Client: The target is an XRE family transcriptional regulator from Providencia.

Target sequence: MAVYKSTIQKAGFEDFYPTTLAFTAAKKNFFLGHSKDKSYAIYSLADNGKIDEKVPVQKGKLLTYLSNLQAFYDTAQNKQFLYGYNLETKIFQLYQIADNANITILLSDDFAVENTIKSTTMFLVAGILHIFIQTENNKEWYIYKVNFVE

Starting minibinder sequence: MIADLNASQEAVFDLMDELRDMGIKARLILKDDGTYRLIVKKRDGRRVKAVLGAAPEIYQARIVSDN

Predicted starting complex, target first:
């Protein structure tokens, strides 16, 4: 089997990003880089698929370093979410990304998961956030609803 | 212990870093009114109240539950 590649850009960032994510919000495409010092930068993707690595549209810090990130969109509320976690610390965080690319933390929790986590993802069902978690032990998995308790 | 904080996100991030350095696990929720709800175990409540009380104008903390 042959795989064909075509390089459209070759460049370097000023920072090293061990965690990266591409996402679409409001019909625009973005690239997020996240570093172990908790910093992040969001870049726009041009229509030709290139990243302008010199001029991020937003920079800031997250509460902690997250080894894994997922973006998802709530069409009912027109809200862009960023779900992040670190499998070693078992910390799970939810952020909202505003139209101006500002990132606001909504939740930080450990969900009291004891076993080694193999995989996790967040999703919406009927406007309610859920987290899927699969552990390595006994091929067990769980789904939690995310409740914002006062 | 549960406290509501009328503080900036930057201040809350600094707080969470300090609590982590003290070995205190804390949950954080942004409420609809724009304030942050901080939740810690009962055994950590005294130390967290001391941290919040040391900078009252920064955190503007209100203790919601002291259990």
């Amino acid at each position: 089997m042959a795989v064909y590649k075509s390089t459209i850009q070759k460049a370097g960032f000023e920072d090293f990003y061990p965690t990266t994510l591409a996402f679409t919000a409001a019909k625009k495409n973005f690239f997020l880089g996240h570093s172990k010092d908790k910093s992040y930068a969001i870049y726009s993707l041009a229509d030709n698929g290139k990243i302008d690595e010199k001029v991020p549209v937003q920079k800031g810090k997250l509460l902690t370093y997250l080894s894994n990130l997922q973006a998802f969109y709530d069409t009912a509320q027109n809200k862009q979410f960023l779900y992040g976690y670190n499998l070693e610390t078992k910390i799970f965080q939810l952020y909202q990304i505003a139209d101006n690319a500002n990132i606001t933390i909504l939740l930080s929790d450990d969900f009291a998961v004891e076993n080694t986590i193999k995989s996790t993802t967040m999703f919406l069902v009927a406007g309610i956030l859920h987290i899927f978690i699969q552990t390595e032990n006994n091929k067990e998995w769980y789904i939690y609803k995310v409740n914002f308790v006062e | 212990m549960i406290a509501d904080l009328n503080a900036s996100q930057e201040a809350v991030f600094d707080l969470m870093d300090e609590l982590r350095d003290m070995g205190i696990k804390a949950r954080l929720i942004l409420k609809d009114d724009g304030t942050y709800r901080l939740i810690v175990k009962k055994r950590d409540g005294r130390r967290v109240k001391a941290v919040l009380g040391a900078a009252p104008e920064i955190y503007q903390a209100r203790i919601v539950s002291d259990n």

Consultant: All structures and binding outcomes here are computed predictions, and none is an experimental measurement.

Client: The first trial changes the binder by Q to M at position 9 and L to K at position 28. What happens?

Consultant: It ranks far lower than the starting design, with no reliable binding pose. Originally, binder Q9 hydrogen-bonds to the backbone of target I103 and I105, while binder L28 rests against target I105. Methionine cannot replace those hydrogen bonds, and lysine brings charge to a hydrophobic contact, so either could be responsible.

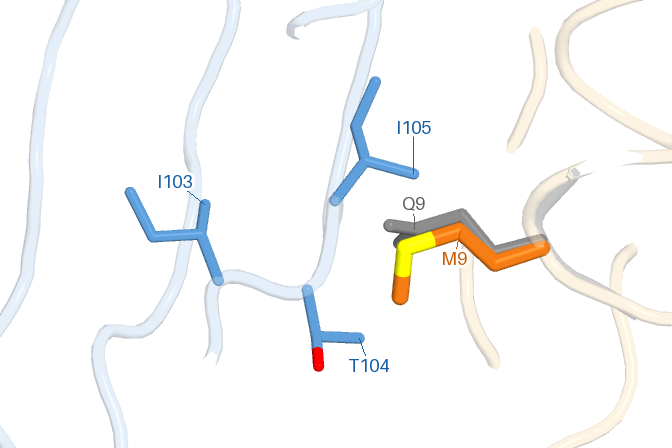
Q to M at position 9, overlaid on the earlier pose, with the old side chain gray, the new one orange and target I103, T104 and I105 blue. Throughout, dashed lines are the polar contacts of just the one model drawn; a bond that most other predictions lack is treated as absent in the text.

Client: What about F to M at position 13 with L to V at position 28?

Consultant: Predicted binding is reduced. From the binder's first helix, F13 covers target L62, L63 and I105; methionine trades L63 for target K61. On the binder's second strand, valine keeps the backbone pairing with target S108 but leans on S108 instead of I105. Poorer coverage of this hydrophobic patch is a plausible cause.

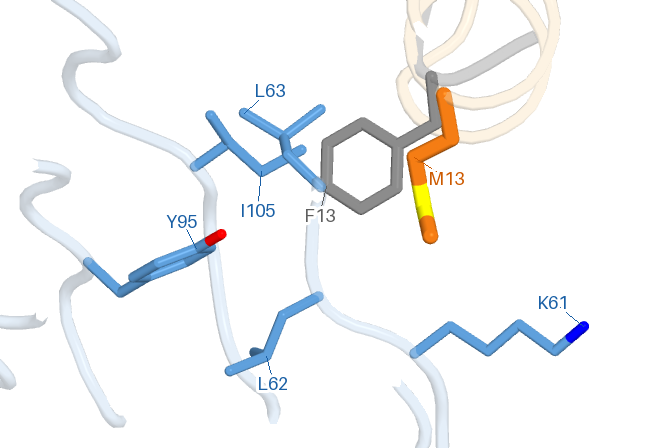
F to M at position 13, with target K61, L62, L63 and I105.

Client: And R to E at position 20 with L to Q at position 30?

Consultant: Predicted binding is essentially unchanged, so the starting design remains the running best. Binder R20 sits near the like-charged target K38, and glutamate turns that into a salt bridge. Binder Q30, like leucine, contacts target L106 and pairs with its backbone. The better charge match brings no net gain in this combination.

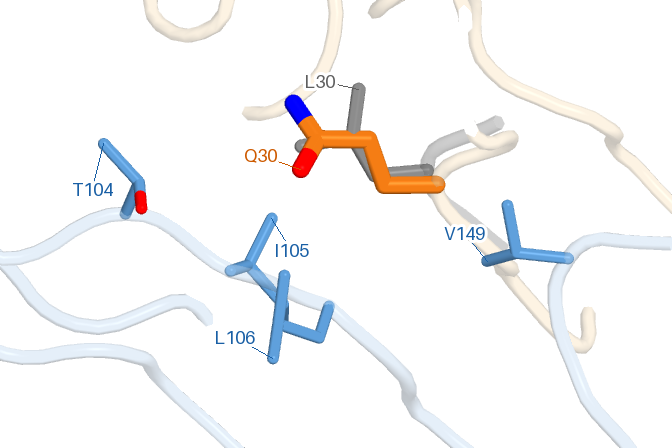
L to Q at position 30, near target T104, I105 and L106.

Client: How does F to Y at position 13 with R to M at position 27 fare?

Consultant: It ranks far worse. Binder Y13 touches the same target residues as phenylalanine, but adds a hydroxyl near a hydrophobic patch. Binder M27 lies against target L107 and D109, without arginine's salt bridge to D109. The trial does not separate these possible costs.

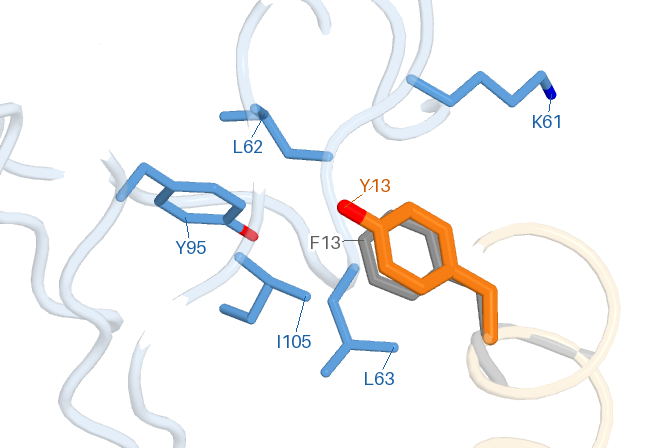
F to Y at position 13, beside target L62, L63 and I105.

Client: What follows from M to Y at position 16 and L to P at position 30?

Consultant: They are predicted to impair binding severely, and the binder cannot be placed with confidence. Binder M16 originally touches target L63, where tyrosine may be too bulky. Binder L30 pairs with the backbone of target L106, and proline, lacking an amide hydrogen, generally suits strand pairing poorly.

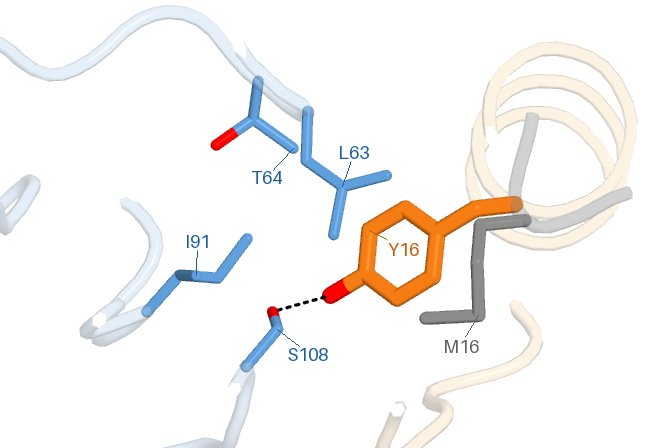
M to Y at position 16, near target L63 and T64.

Client: Take Q to M at position 9 together with F to M at position 13.

Consultant: That design ranks lower. Binder M9 lies along target I103, T104 and I105 without glutamine's hydrogen bonds, and binder M13 loses target I105. Binder R20 and Y36 gain hydrogen bonds to the target backbone at L63 and I105 respectively, apparently without making up the loss.

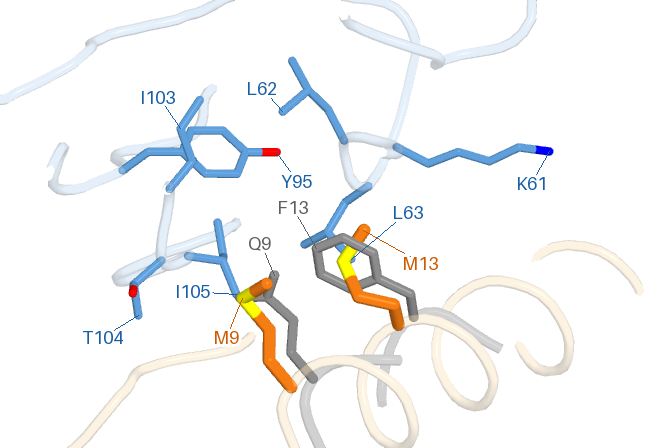
F to M at position 13 and Q to M at position 9, with target L62, L63 and I103 to I105.

Client: What about L to D at position 28 and R to K at position 37?

Consultant: This pair is expected to reduce affinity sharply, and no dependable pose emerges. Binder R37, on the third strand, only grazes target V149 and E150, and lysine keeps its charge. Suspicion falls more on aspartate, a charged, poor strand former replacing the leucine against target I105.

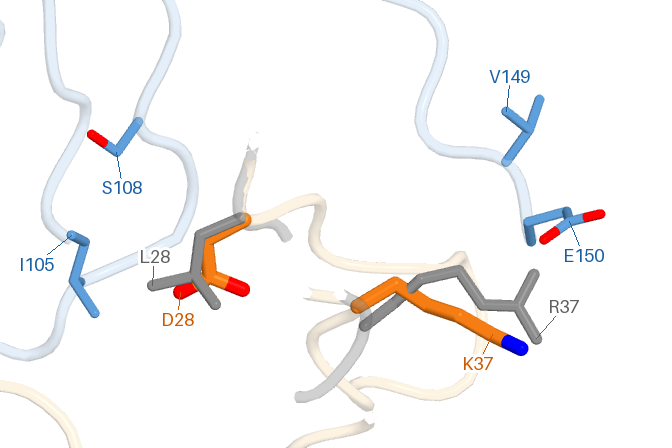
L to D at position 28 and R to K at position 37, with target I105, S108, V149 and E150.

Client: And K to S at position 25 with L to N at position 28?

Consultant: Predicted binding is greatly reduced, and the arrangement of the complex is uncertain. Serine cannot keep the salt bridge from binder loop residue K25 to target D110. Asparagine is close to leucine in size but polar, probably a poor partner for target I105.

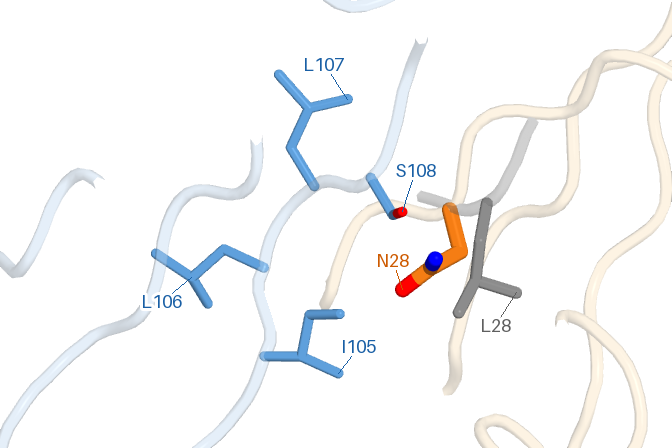
L to N at position 28, beside target I105 to S108.

Client: How about Q to A at position 9 and R to Y at position 27?

Consultant: The design ranks far lower, without a trustworthy pose. Alanine has no side-chain amide to bond to the backbone of target I103 and I105, and tyrosine has no positive charge for target D109. Losing either interaction could matter.

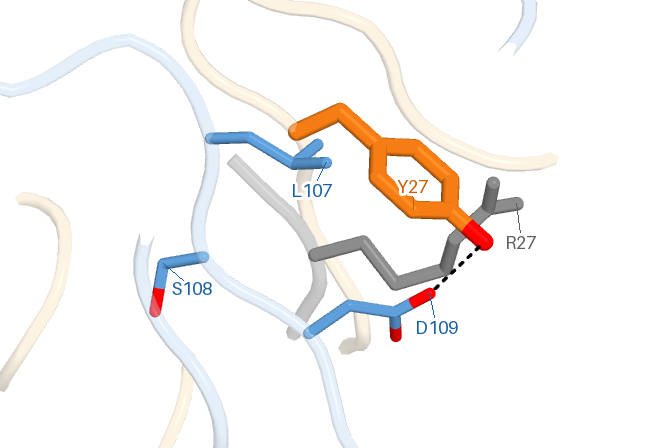
R to Y at position 27, near target L107, S108 and D109.

Client: What comes of D to H at position 17 with L to R at position 30?

Consultant: Predicted binding is improved, and both replacements enter the running best. Binder D17 forms a salt bridge with target K38; histidine hydrogen-bonds to K38 instead, rests against K38 and target L63, and bonds to the L63 backbone. Binder R30 keeps leucine's interactions with target L106 and stretches along T104 and I105 too. Broader contact at either position may explain the gain.

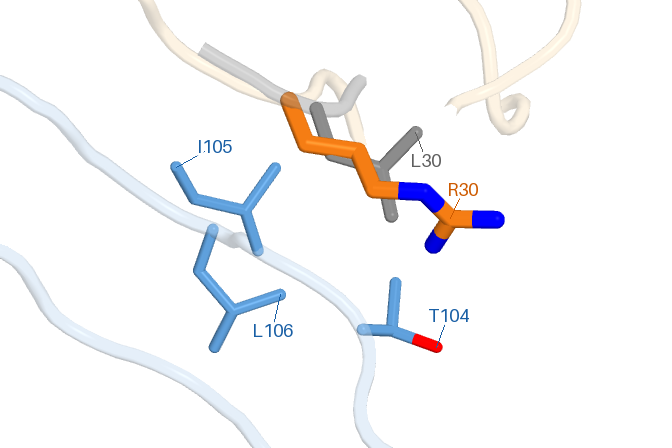
L to R at position 30, with target T104, I105 and L106.

Client: On that design, what about V to I at position 12 and R to K at position 27?

Consultant: It ranks higher and becomes the running best, carrying both forward. Binder K27 keeps arginine's contact and salt bridge with target D109. Binder position 12, in the first helix, has no consistent target contact with either side chain. The contacts do not explain the improvement.

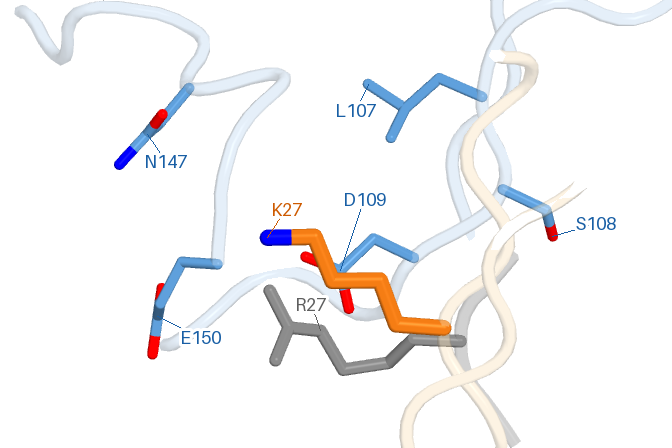
R to K at position 27, beside target L107, S108 and D109.

Client: And Q to D at position 9 with R to Q at position 30?

Consultant: These are predicted to impair binding greatly, leaving no credible pose. Glutamine may lose binder R30's reach along target T104 and I105, though the third trial tolerates it. That points tentatively to binder D9, which is shorter than glutamine and cannot donate hydrogen bonds to the target backbone through its charged side chain.

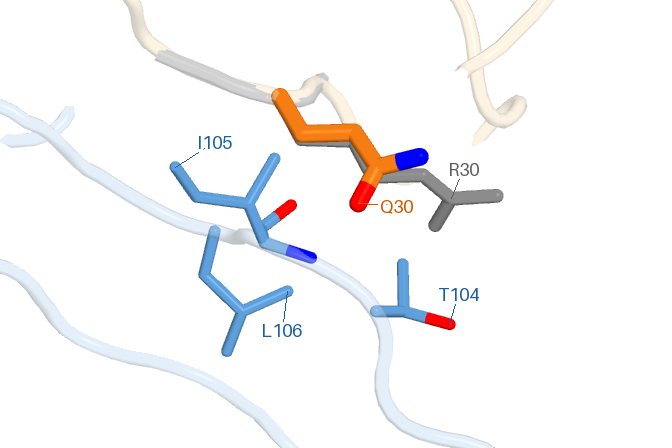
R to Q at position 30, overlaid on the earlier pose, with target T104, I105 and L106.

Client: How do H to Q at position 17 and K to H at position 25 compare?

Consultant: The design ranks about level, and neither is kept. Binder Q17 still hydrogen-bonds to target K38 but gives up histidine's other contacts with K38 and L63. Binder K25 only brushes target D110 in the running best, whereas H25 hydrogen-bonds to it. The loss and gain may offset each other.

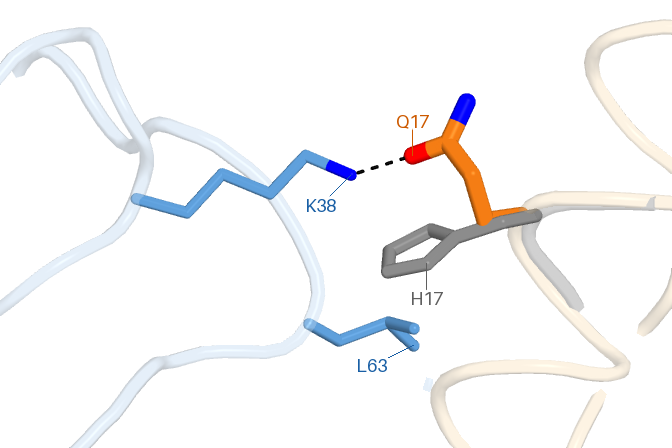
H to Q at position 17, with target K38 and L63.

Client: What about L to T at position 28 and I to N at position 39?

Consultant: That ranks far worse. Binder T28, like valine earlier, keeps the backbone pairing with target S108 but loses target I105. On the binder's third strand, N39 retains little of isoleucine's contact with target E150, and binder H17 also loses its hydrogen bond to target K38. Backbone pairing alone seems insufficient.

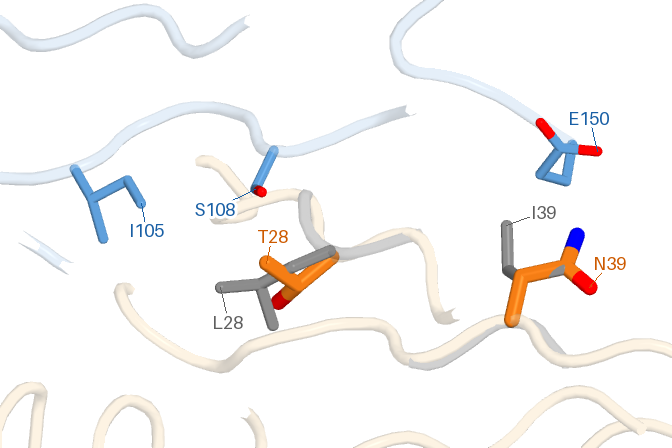
L to T at position 28 and I to N at position 39, with target I105, S108 and E150.

Client: And K to E at position 25 with Y to M at position 36?

Consultant: Predicted binding is about unchanged, so the running best stands. Binder E25 sits near the like-charged target D110, and binder position 36 only skims target I105 either way. Binder Q9, L28 and R30 lose their packing against I105, while L28 gains packing with target S108 and R30 bonds to the I105 backbone. These new contacts may compensate.

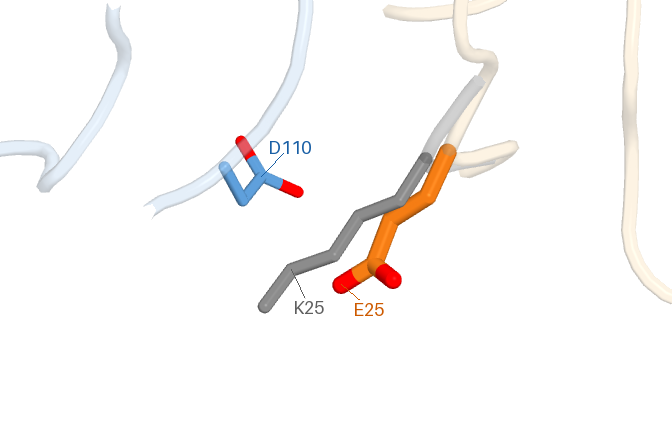
K to E at position 25, near target D110.

Client: What happens with Q to M at position 9 and F to I at position 13?

Consultant: They are expected to reduce affinity substantially. Binder M9 touches target T104 and I105 but lacks glutamine's hydrogen bonds. Binder I13 keeps target L62 and L63 yet falls short of I105, which the phenyl ring reaches. Binder Y36 settles against I105 without rescuing the design.

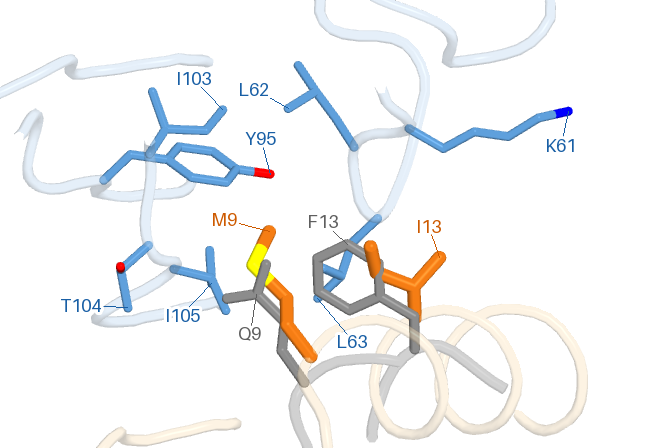
Q to M at position 9 and F to I at position 13, with target L62, L63 and I103 to I105.

Client: Which design is best overall?

Consultant: The one with V to I at position 12, D to H at position 17, R to K at position 27 and L to R at position 30. It ranks far higher than the start, with a confidently predicted interface.

Final sequence: MIADLNASQEAIFDLMHELRDMGIKAKLIRKDDGTYRLIVKKRDGRRVKAVLGAAPEIYQARIVSDN

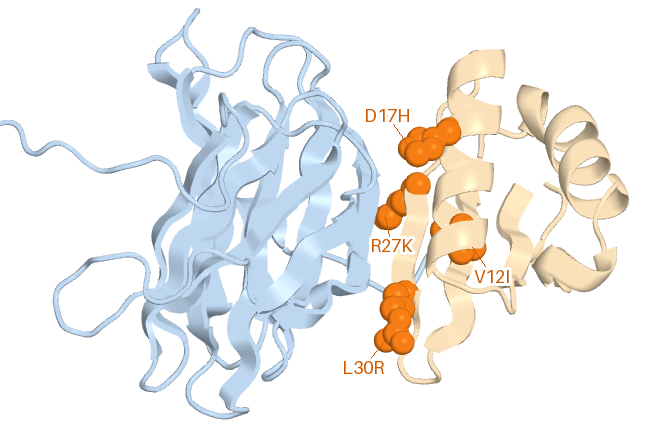
The final complex, with the target pale blue, the binder pale orange and side chains that differ from the start as orange spheres.

Client: So what does this target want from a binder?

Consultant: The predictions favor a binder strand that pairs with target S108 and L106 through positions 28 and 30, beside a helix covering target L62, L63 and I105. On that helix they favor Q9 for hydrogen bonds to the target backbone, F13 and M16 for hydrophobic contact, and H17, which reaches both target K38 and L63. On the strand they favor leucine at 28, a positive charge at 27 facing target D109, and a long side chain such as arginine at 30. Binder I29 and I39 add contacts with target F148 and E150, while binder positions 20, 25 and 36 appear more forgiving.

They disfavor replacing binder Q9 or F13, putting smaller or polar residues at 28, removing the charge at 27, and placing proline in the pairing strand. Because the replacements all come in pairs, each single-position preference is an inference, best supported at 9, 13 and 28, where every design with a replacement ranks lower.